A binder for this site has to cover greasy side chains on two kinds of surface while satisfying the polar groups among them. The target, a ubiquitin-like domain-containing protein from Mucorales, offers helices bearing leucine, phenylalanine and lysine next to a β-strand with backbone groups available for hydrogen bonding.

Target sequence: MNFKEFSKGFDQATVRDLKEKCKLLTNVPIATMKLQVSGANLKDDNATLSSVGVHTNAVITLNGELVDESVVKQTASGNPEEYGLMVRIAKIVDTLSDGTVDQIKEFEDMISSSSGRKLSENDKKKLQDKGIYLSEKIMQGLISLDGVECPSCFETARQRRRDGVRLSQQLLERVDKSRAVVRDLCKK

The starting design is a 63-residue minibinder: QLKPDHLYLLIQIQDKNGKVKGFNVVDLETGKDVIRKPVPAMEPGIYRVTVRAITAEEAKKLQ

The two are predicted to dock like this:
């Protein structure tokens, strides 16, 4: 944190500066910290507080994941911020592994049951739309994982992100194979 | 420590009931913390953060 930015007056203080002060006071890692003003999340760390509606006497809500000290000690860095990044990565991966895998299996089953049959135009659209939906969902997961910036010293978090990317790539390959089959079915 | 002609910034952490759980006072001229009272035993939930400019006299009452 740059305390000198606060000393230039409140007009130049940034969202990052506020997050650093909140971290010092609460021990909530910045990686999991959510600050809101009037229901809007403060996402741009480089924005000045005034530009996002934080003035003197402003009320900001703070929420975030508490630190599990035993897990922090087991990370490569021992830094609570690495723990926070691991929580963010796990949430992205859980969305893929808990929900998306089942939906891909459902899509594969729909294709198998459609093989060798004449499909209505409505059935063709349903299969096409399902394939598009699943591809987009997995791509959003990949984009989200790429957005988790892990410093080189946070090797535990970096490995978890790599594992999540690999899972996402494997799922995308399954969907792509199924979508190729759908394209063939729809030609008829 | 407190300089009468300086302005200070009060950053307060309040629980859901409005009870002040911790606060920080920063000297706006130097950027240095002059008072730091961390939140004891942070529990899960939503907190309020308030930011207010205060005088050295107001800061003295918080010591």
């Amino acid at each position: 944190m740059n305390f000198k930015e606060f000393s230039k007056g409140f007009d130049q203080a940034t969202v990052r500066d506020l997050k650093e002060k909140c971290k010092l006071l609460t021990n909530v890692p910045i990686a999991t910290m959510k600050l809101q003003v009037s229901g809007a999340n403060l996402k741009d760390d480089n924005a000045t507080l005034s530009s996002v509606g934080v003035h003197t006497n402003a009320v900001i809500t703070l929420n975030g994941e508490l630190v599990d000290e035993s897990v922090v000690k087991q990370t490569a860095s021992g830094n609570p911020e690495e723990y926070g990044l691991m929580v963010r990565i796990a949430k992205i991966v859980d969305t893929l592994s808990d929900g998306t895998v089942d939906q891909i299996k459902e899509f594969e089953d729909m294709i198998s049951s459609s093989s060798g049959r004449k499909l209505s135009e409505n059935d063709k659209k349903k299969l096409q739309d399902k394939g598009i939906y699943l591809s987009e969902k997995i791509m959003q997961g990949l984009i989200s994982l790429d957005g988790v910036e892990c410093p080189s010293c946070f090797e535990t978090a970096r490995q978890r992100r790599r594992d999540g990317v690999r899972l996402s790539q494997q799922l995308l390959e399954r969907v792509d194979k199924s979508r190729a089959v759908v394209r063939d079915l729809c030609k008829k | 420590q407190l300089k009468p002609d300086h302005l200070y910034l009060l950053i307060q952490i309040q629980d859901k009931n409005g009870k002040v759980k911790g606060f920080n006072v920063v000297d706006l001229e130097t950027g240095k913390d002059v008072i730091r009272k961390p939140v004891p035993a942070m529990e899960p939930g939503i907190y309020r953060v308030t930011v207010r400019a205060i005088t050295a006299e107001e800061a003295k009452k918080l010591q």

All structures and binding outcomes described here are computed predictions, and none has been measured.

## Trial 1: I11V

In this model, I11V appears to leave the binder worse at binding than the starting design. The binder's Ile11, on its first strand, rests against target Lys21, whereas the valine variant has no reliably predicted placement. Valine is one carbon shorter and may not reach the hydrocarbon stem of the lysine. The starting design remains the current lead.

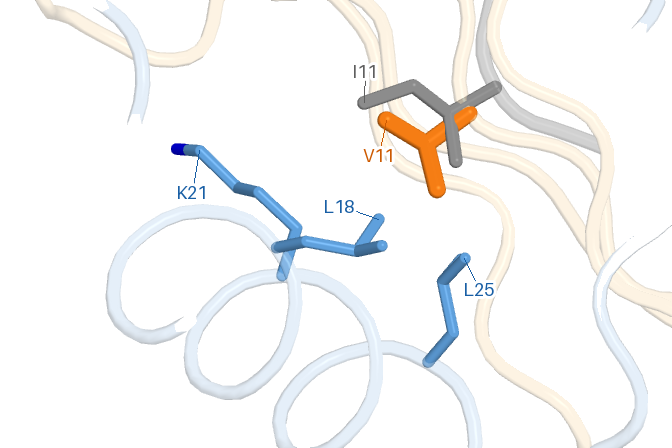
I11V near target Leu18, Lys21 and Leu25, with the old side chain gray, the new one orange and target residues blue. Dashes in these pictures mark polar contacts in a single prediction; only those that persist from model to model count as bonds in the text.

## Trial 2: G45L

Carrying G45L, the binder is predicted to be weaker than the current lead. Its loop residue Gly45 only grazes target Leu62 and Asn63, and with leucine the docking becomes uncertain. The loop may need glycine's backbone freedom, or lack room for a side chain. The change is dropped.

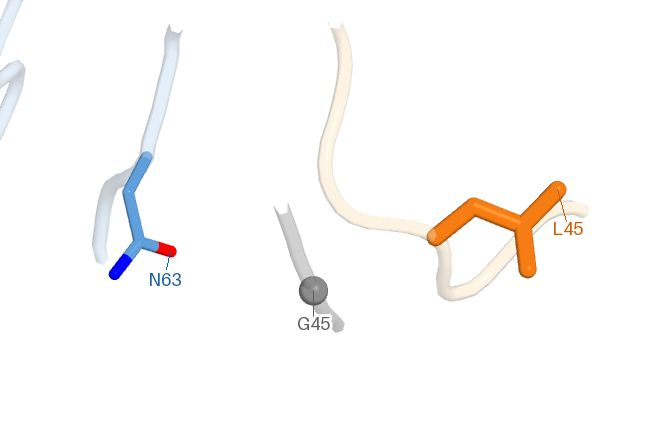
G45L beside target Asn63, with the variant overlaid on the earlier design's pose.

## Trial 3: F23G and E29D

The predicted binding outcome for F23G with E29D, compared with the current lead, is a gain. Binder position 23 brushes target Leu25 before and after, and loop position 29 has no lasting target contact either way. New backbone hydrogen bonds appear elsewhere, from binder Gly31, Val51 and Ala53 to target Lys21, Ala58 and Thr56 respectively, while binder Ile46 leaves target Thr61. The binder may be seating itself differently, though neither change can be credited alone. Both are carried forward.

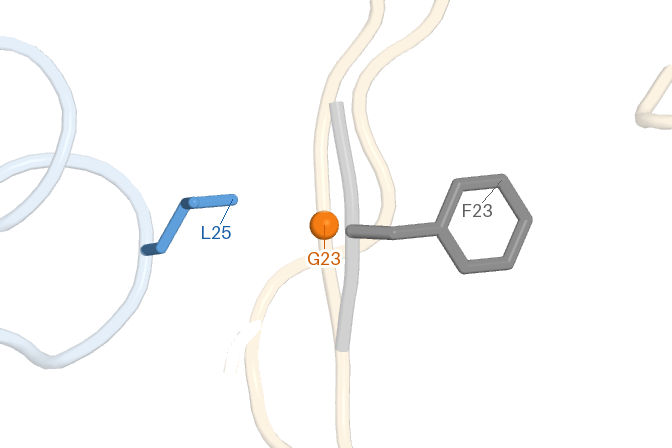
F23G beside target Leu25.

## Trial 4: D33L and R48Q

Relative to the current lead, D33L with R48Q greatly weakens the modelled association. Binder Asp33 forms a salt bridge with target Lys21; leucine cannot, and merely skims target Leu24. Binder position 48 keeps its contact with target Val59, while binder Leu28 loses target Gly9. The missing charge pair is a plausible cause, but it is not tested alone. Neither change is kept.

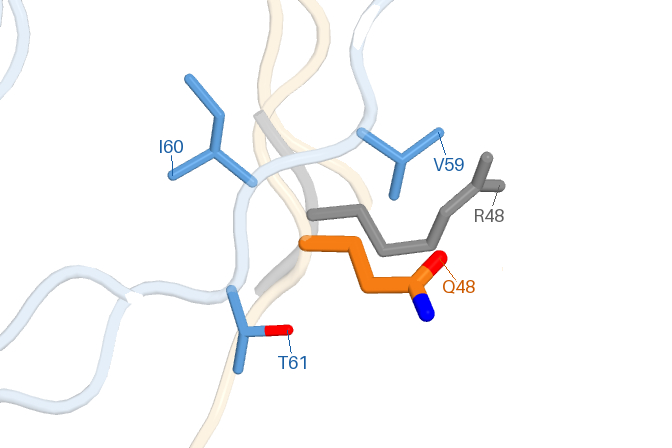
R48Q near target Val59, Ile60 and Thr61.

## Trial 5: I11L and N24W

I11L with N24W yields a binder expected to grip far less firmly than the current lead. Binder Ile11 lies against target Leu18 and Lys21, and binder Asn24 against Leu25 of the same target helix. The variant cannot be placed with confidence. A bulky tryptophan could crowd that helix, or leucine's different branching could spoil the fit. Both are discarded.

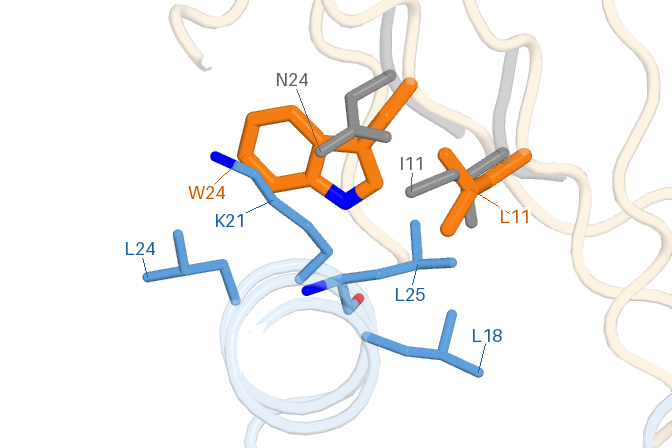
N24W and I11L facing target Leu18, Lys21, Leu24 and Leu25.

## Trial 6: T50F

In this model, T50F appears to make the binder better at binding than the current lead. On the binder's fourth strand, Thr50 hardly reaches target Ala58 and Val59, while Phe50 settles against target Asn57. The broad ring probably covers more of the target's strand, outweighing a lost contact between binder Leu28 and target Gly9. T50F joins the current lead.

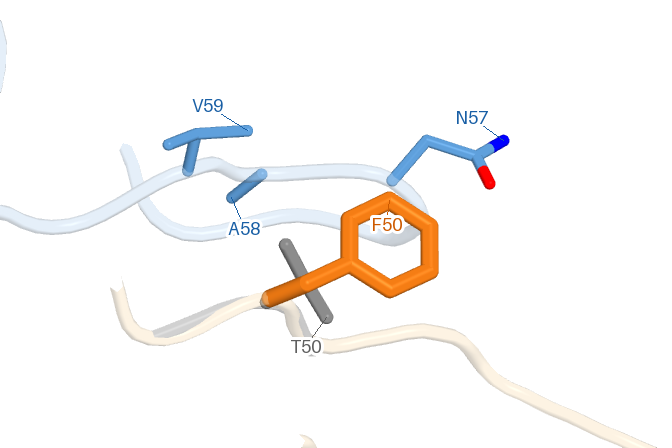
T50F alongside target Asn57, Ala58 and Val59.

## Trial 7: L7I and L9V

Carrying L7I and L9V, the binder is predicted to bind about as well as the current lead. Binder position 7 keeps target Glu5 but gives up Phe6, and the shorter valine at position 9 no longer holds target Phe10. Binder Leu28 regains target Gly9, which may compensate, or the lost contacts may contribute little. The current lead stays unchanged.

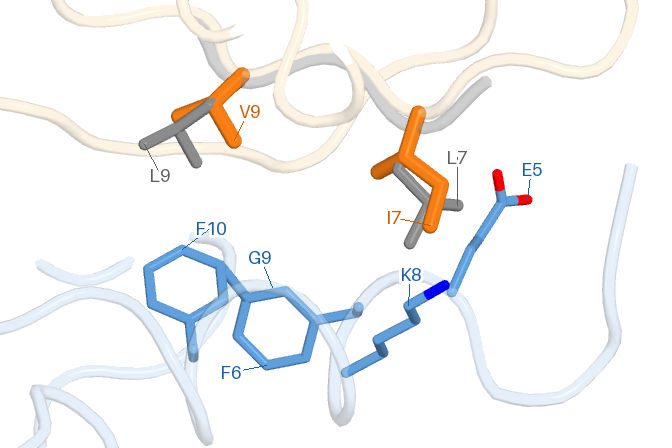
L7I and L9V near target Glu5, Phe6, Gly9 and Phe10.

## Trial 8: E43G and R52F

Against the current lead, the computed outcome for E43G with R52F is a large loss. Binder Glu43 sits in a loop just within reach of target Leu66, and binder Arg52 leans on target Asn57. The variant has no dependable bound arrangement, so contacts cannot show whether a looser loop or the loss of arginine matters more. Neither is retained.

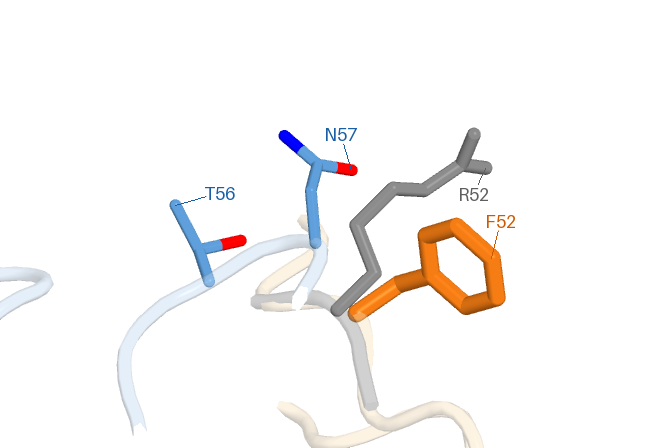
R52F near target Thr56 and Asn57, with the variant superimposed on the earlier design's pose.

## Trial 9: D33P and I46W

Relative to the current lead, D33P with I46W sharply weakens the predicted association. Beforehand, binder Asp33 pairs with target Lys21 and binder Ile46 meets target Asn63; afterwards, the binder's position is uncertain. Proline removes the charge and constrains the backbone, while tryptophan needs much more room. Either could be responsible, and both are dropped.

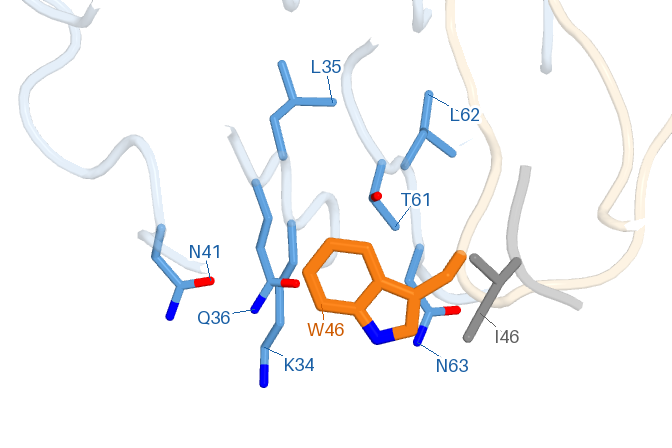
I46W near target Gln36, Thr61, Leu62 and Asn63, with the variant overlaid on the earlier design's pose.

## Trial 10: L7E and G22A

L7E with G22A gives a much looser modelled grip than the current lead. Binder Leu7 nestles against target Glu5 and Phe6, but glutamate only brushes these and Lys4. Binder Ala22 and Ile11 gain contact with target Leu25, while binder Pro44 loses target Leu66. An acid seems poorly suited to a neighbouring acid and aromatic ring, although the added alanine may also shift the fit. The pair is set aside.

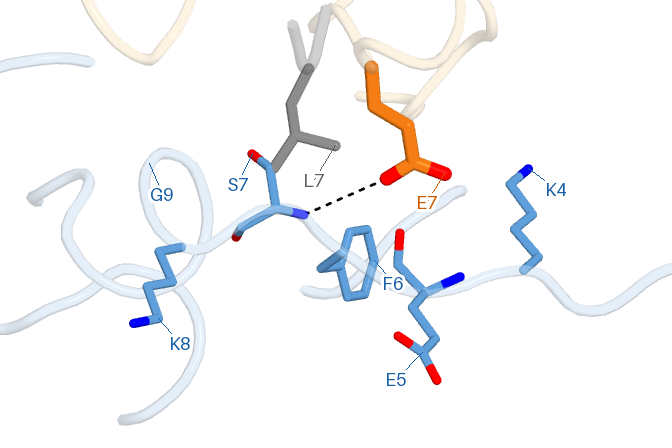
L7E beside target Lys4, Glu5 and Phe6.

## Trial 11: M42Y and R52T

In this model, M42Y with R52T appears to leave binding far worse than in the current lead. Binder Tyr42 keeps methionine's contacts with target Thr26 and Leu66 and adds Val28. Binder Thr52 hydrogen-bonds to target Asn57, where arginine lay against it. However, binder Ala53 loses its backbone hydrogen bond to target Thr56, and binder Leu7 loses target Glu5. The local gains may come at the expense of the wider fit. Neither change is kept.

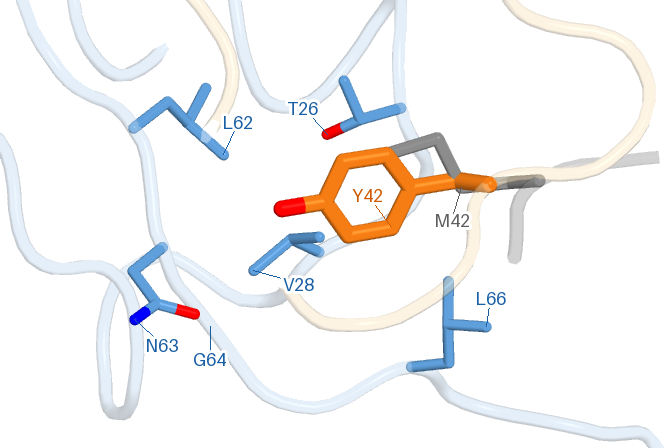
M42Y among target Thr26, Val28, Leu62 and Leu66.

## Trial 12: R52Y and I54Y

Carrying R52Y and I54Y, the binder is expected to be far weaker than the current lead. Binder position 52 still meets target Asn57, but Tyr54 loses isoleucine's faint touch on target Phe6. Binder Leu7 and Ala53 also part from that ring, and Leu7 from target Glu5. Uncovering the phenylalanine may explain the loss. Both changes are discarded.

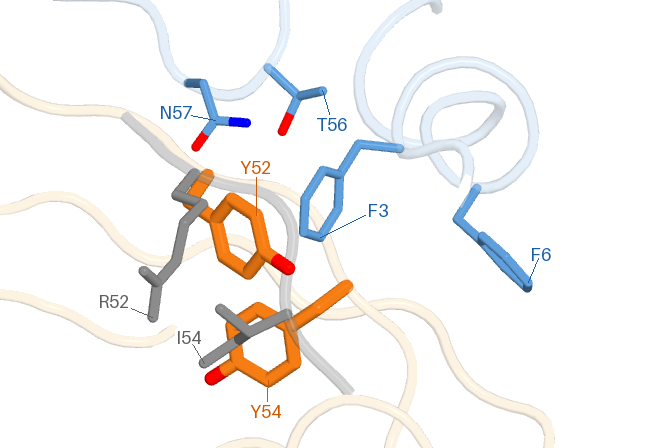
R52Y and I54Y near target Phe3, Phe6, Thr56 and Asn57.

## Trial 13: Y47F and R52Y

The predicted outcome for Y47F with R52Y, set against the current lead, is a large loss. Binder Tyr47 shares a backbone hydrogen bond with target Leu62, and binder Arg52 contacts target Asn57. No trustworthy placement emerges for the variant. Phenylalanine could make the same backbone bond, so the old contacts leave the cause open. The current lead stands.

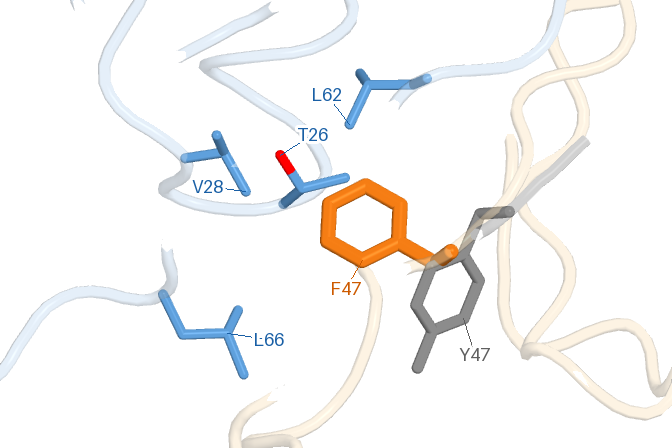
Y47F near target Thr26, Val28, Leu62 and Leu66.

## Trial 14: Y47F and R48M

Relative to the current lead, Y47F with R48M greatly weakens the computed association. Binder position 47 retains its backbone bond to target Leu62, and position 48 its contact with target Val59. Binder Ile11, Leu28 and Val39 even gain contacts with target Leu18, Gly9 and Leu25 respectively. These contacts do not explain the result; the missing hydroxyl or positive charge may matter indirectly. Neither change is adopted.

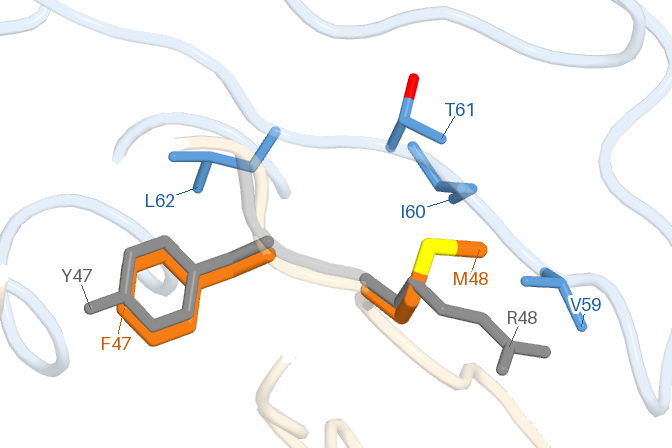
Y47F and R48M along target Val59, Ile60, Thr61 and Leu62.

## Trial 15: N24S and V34Y

N24S with V34Y yields a binder predicted to grip more firmly than the current lead. Binder Ser24 touches target Leu25 as asparagine does, and position 34, on the binder's third strand, makes no persistent contact in either form. Binder Pro38 gains target Leu25 and binder Leu28 gains target Gly9, while binder Leu7 loses target Glu5. The smaller serine may let the binder close around the target's leucine, or tyrosine may adjust the fold. Both are carried forward.

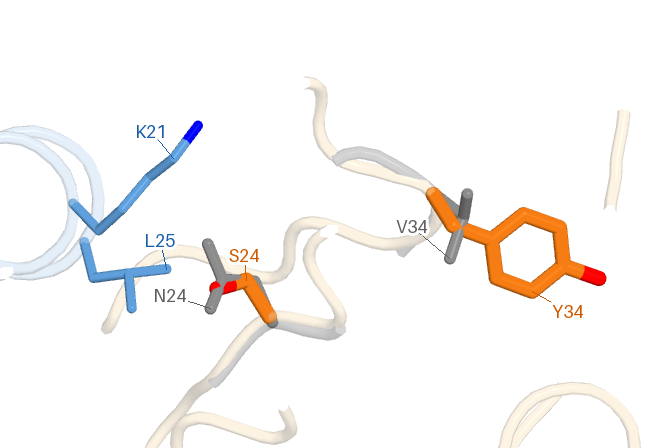
N24S and V34Y with target Lys21 and Leu25.

## Trial 16: M42Y and P44F

In this model, M42Y with P44F appears to make binding far worse than in the current lead. Binder Met42 fits against target Thr26 and Leu66, with binder Pro44 also on Leu66; the aromatic replacements only graze this region. Binder Val26 and Gly31 lose target Lys21, and binder Arg36 comes near that lysine's like charge. The larger rings may displace the binder, despite new contacts from its Leu9 and Val39 to target Phe6 and Thr26. Both changes are dropped.

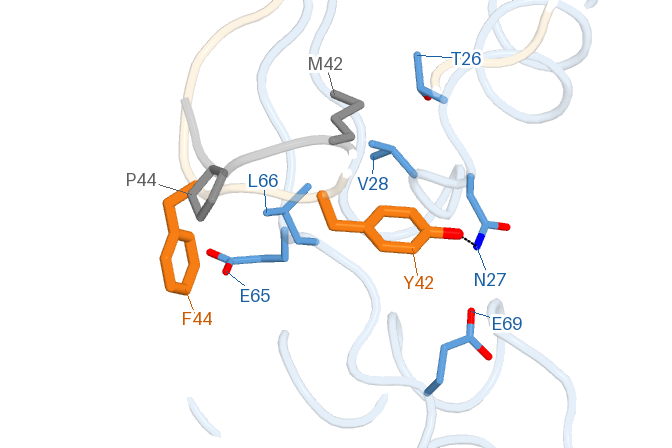
M42Y and P44F near target Thr26, Val28, Glu65 and Leu66.

## Trial 17: I13N

Carrying I13N, the binder is predicted to be far weaker than the current lead. Ile13, on its first strand, covers target Leu25 and Thr26, and the asparagine variant finds no convincing bound position. A polar amide is probably costly to bury against this largely nonpolar patch. Isoleucine stays.

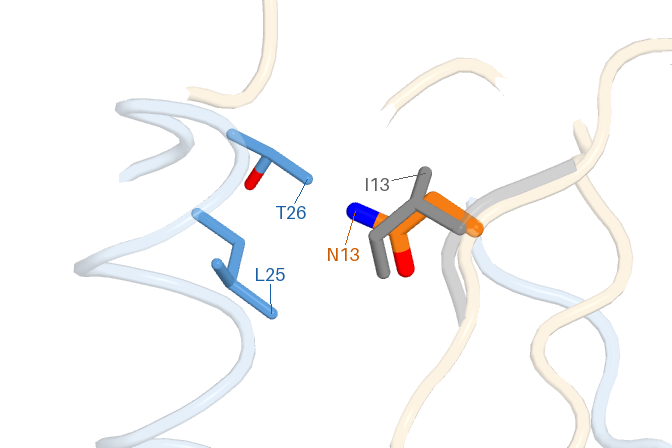
I13N beside target Leu25 and Thr26, with the variant superimposed on the earlier design's pose.

## Trial 18: Y47E and R52A

The modelled outcome for Y47E with R52A, compared with the current lead, is a loss. Binder position 47 keeps its backbone bond to target Leu62, and position 52 still touches target Asn57. Elsewhere, binder Leu7, Gly31 and Pro38 lose target Phe6, Lys21 and Leu25, while binder Val39, Met42 and Ile46 gain target Leu25, Val28 and Thr61, respectively. This suggests a less favorable seating, attributable to neither change alone. Neither is kept.

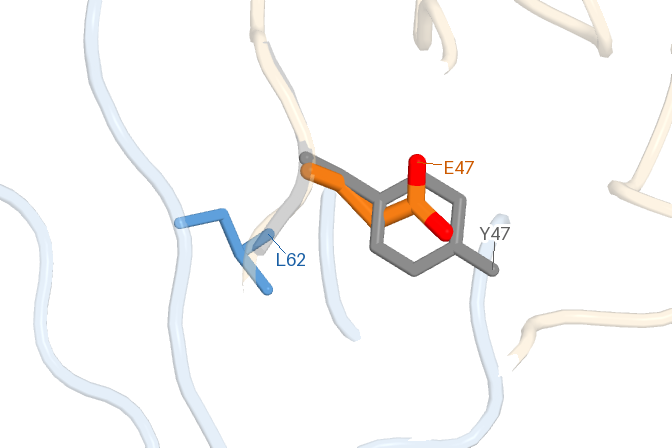
Y47E beside target Leu62.

## What this target wants

The best design comes from trial 15 and carries F23G, N24S, E29D, V34Y and T50F. Its interface is confidently modelled, and it is predicted to bind far better than the start.

Final sequence: QLKPDHLYLLIQIQDKNGKVKGGSVVDLDTGKDYIRKPVPAMEPGIYRVFVRAITAEEAKKLQ

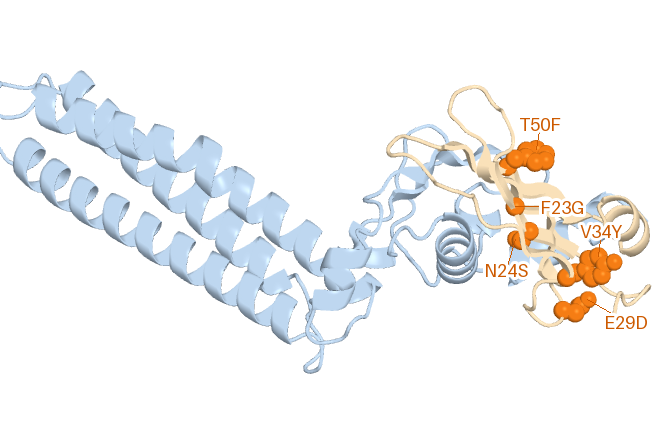
The final complex, with the target pale blue, the binder pale orange and side chains that differ from the start as orange spheres.

The predictions favor a binder strand that pairs with the target's backbone, using binder Tyr47, Val49, Val51 and Ala53 along target Thr56 to Leu62. Phenylalanine at binder position 50, against target Asn57, is the only improvement isolated by a single change.

Over the target helix bearing Lys21 and Leu25, they favor isoleucine at binder positions 11 and 13, where shortening the first or making the second polar weakens predicted binding. Paired changes suggest, less firmly, a small side chain at binder position 24, an acid at 33 for target Lys21, a hydrophobic residue at 7 near target Phe6, and binder Met42 and Pro44 against target Leu66.

The predictions also favor keeping binder Gly45 and avoiding large aromatic rings in its loop. Every variant replacing binder Tyr47, Arg48 or Arg52 fares worse, though always with a second change, so retaining these residues is the cautious choice even where a substitute preserves the visible contacts.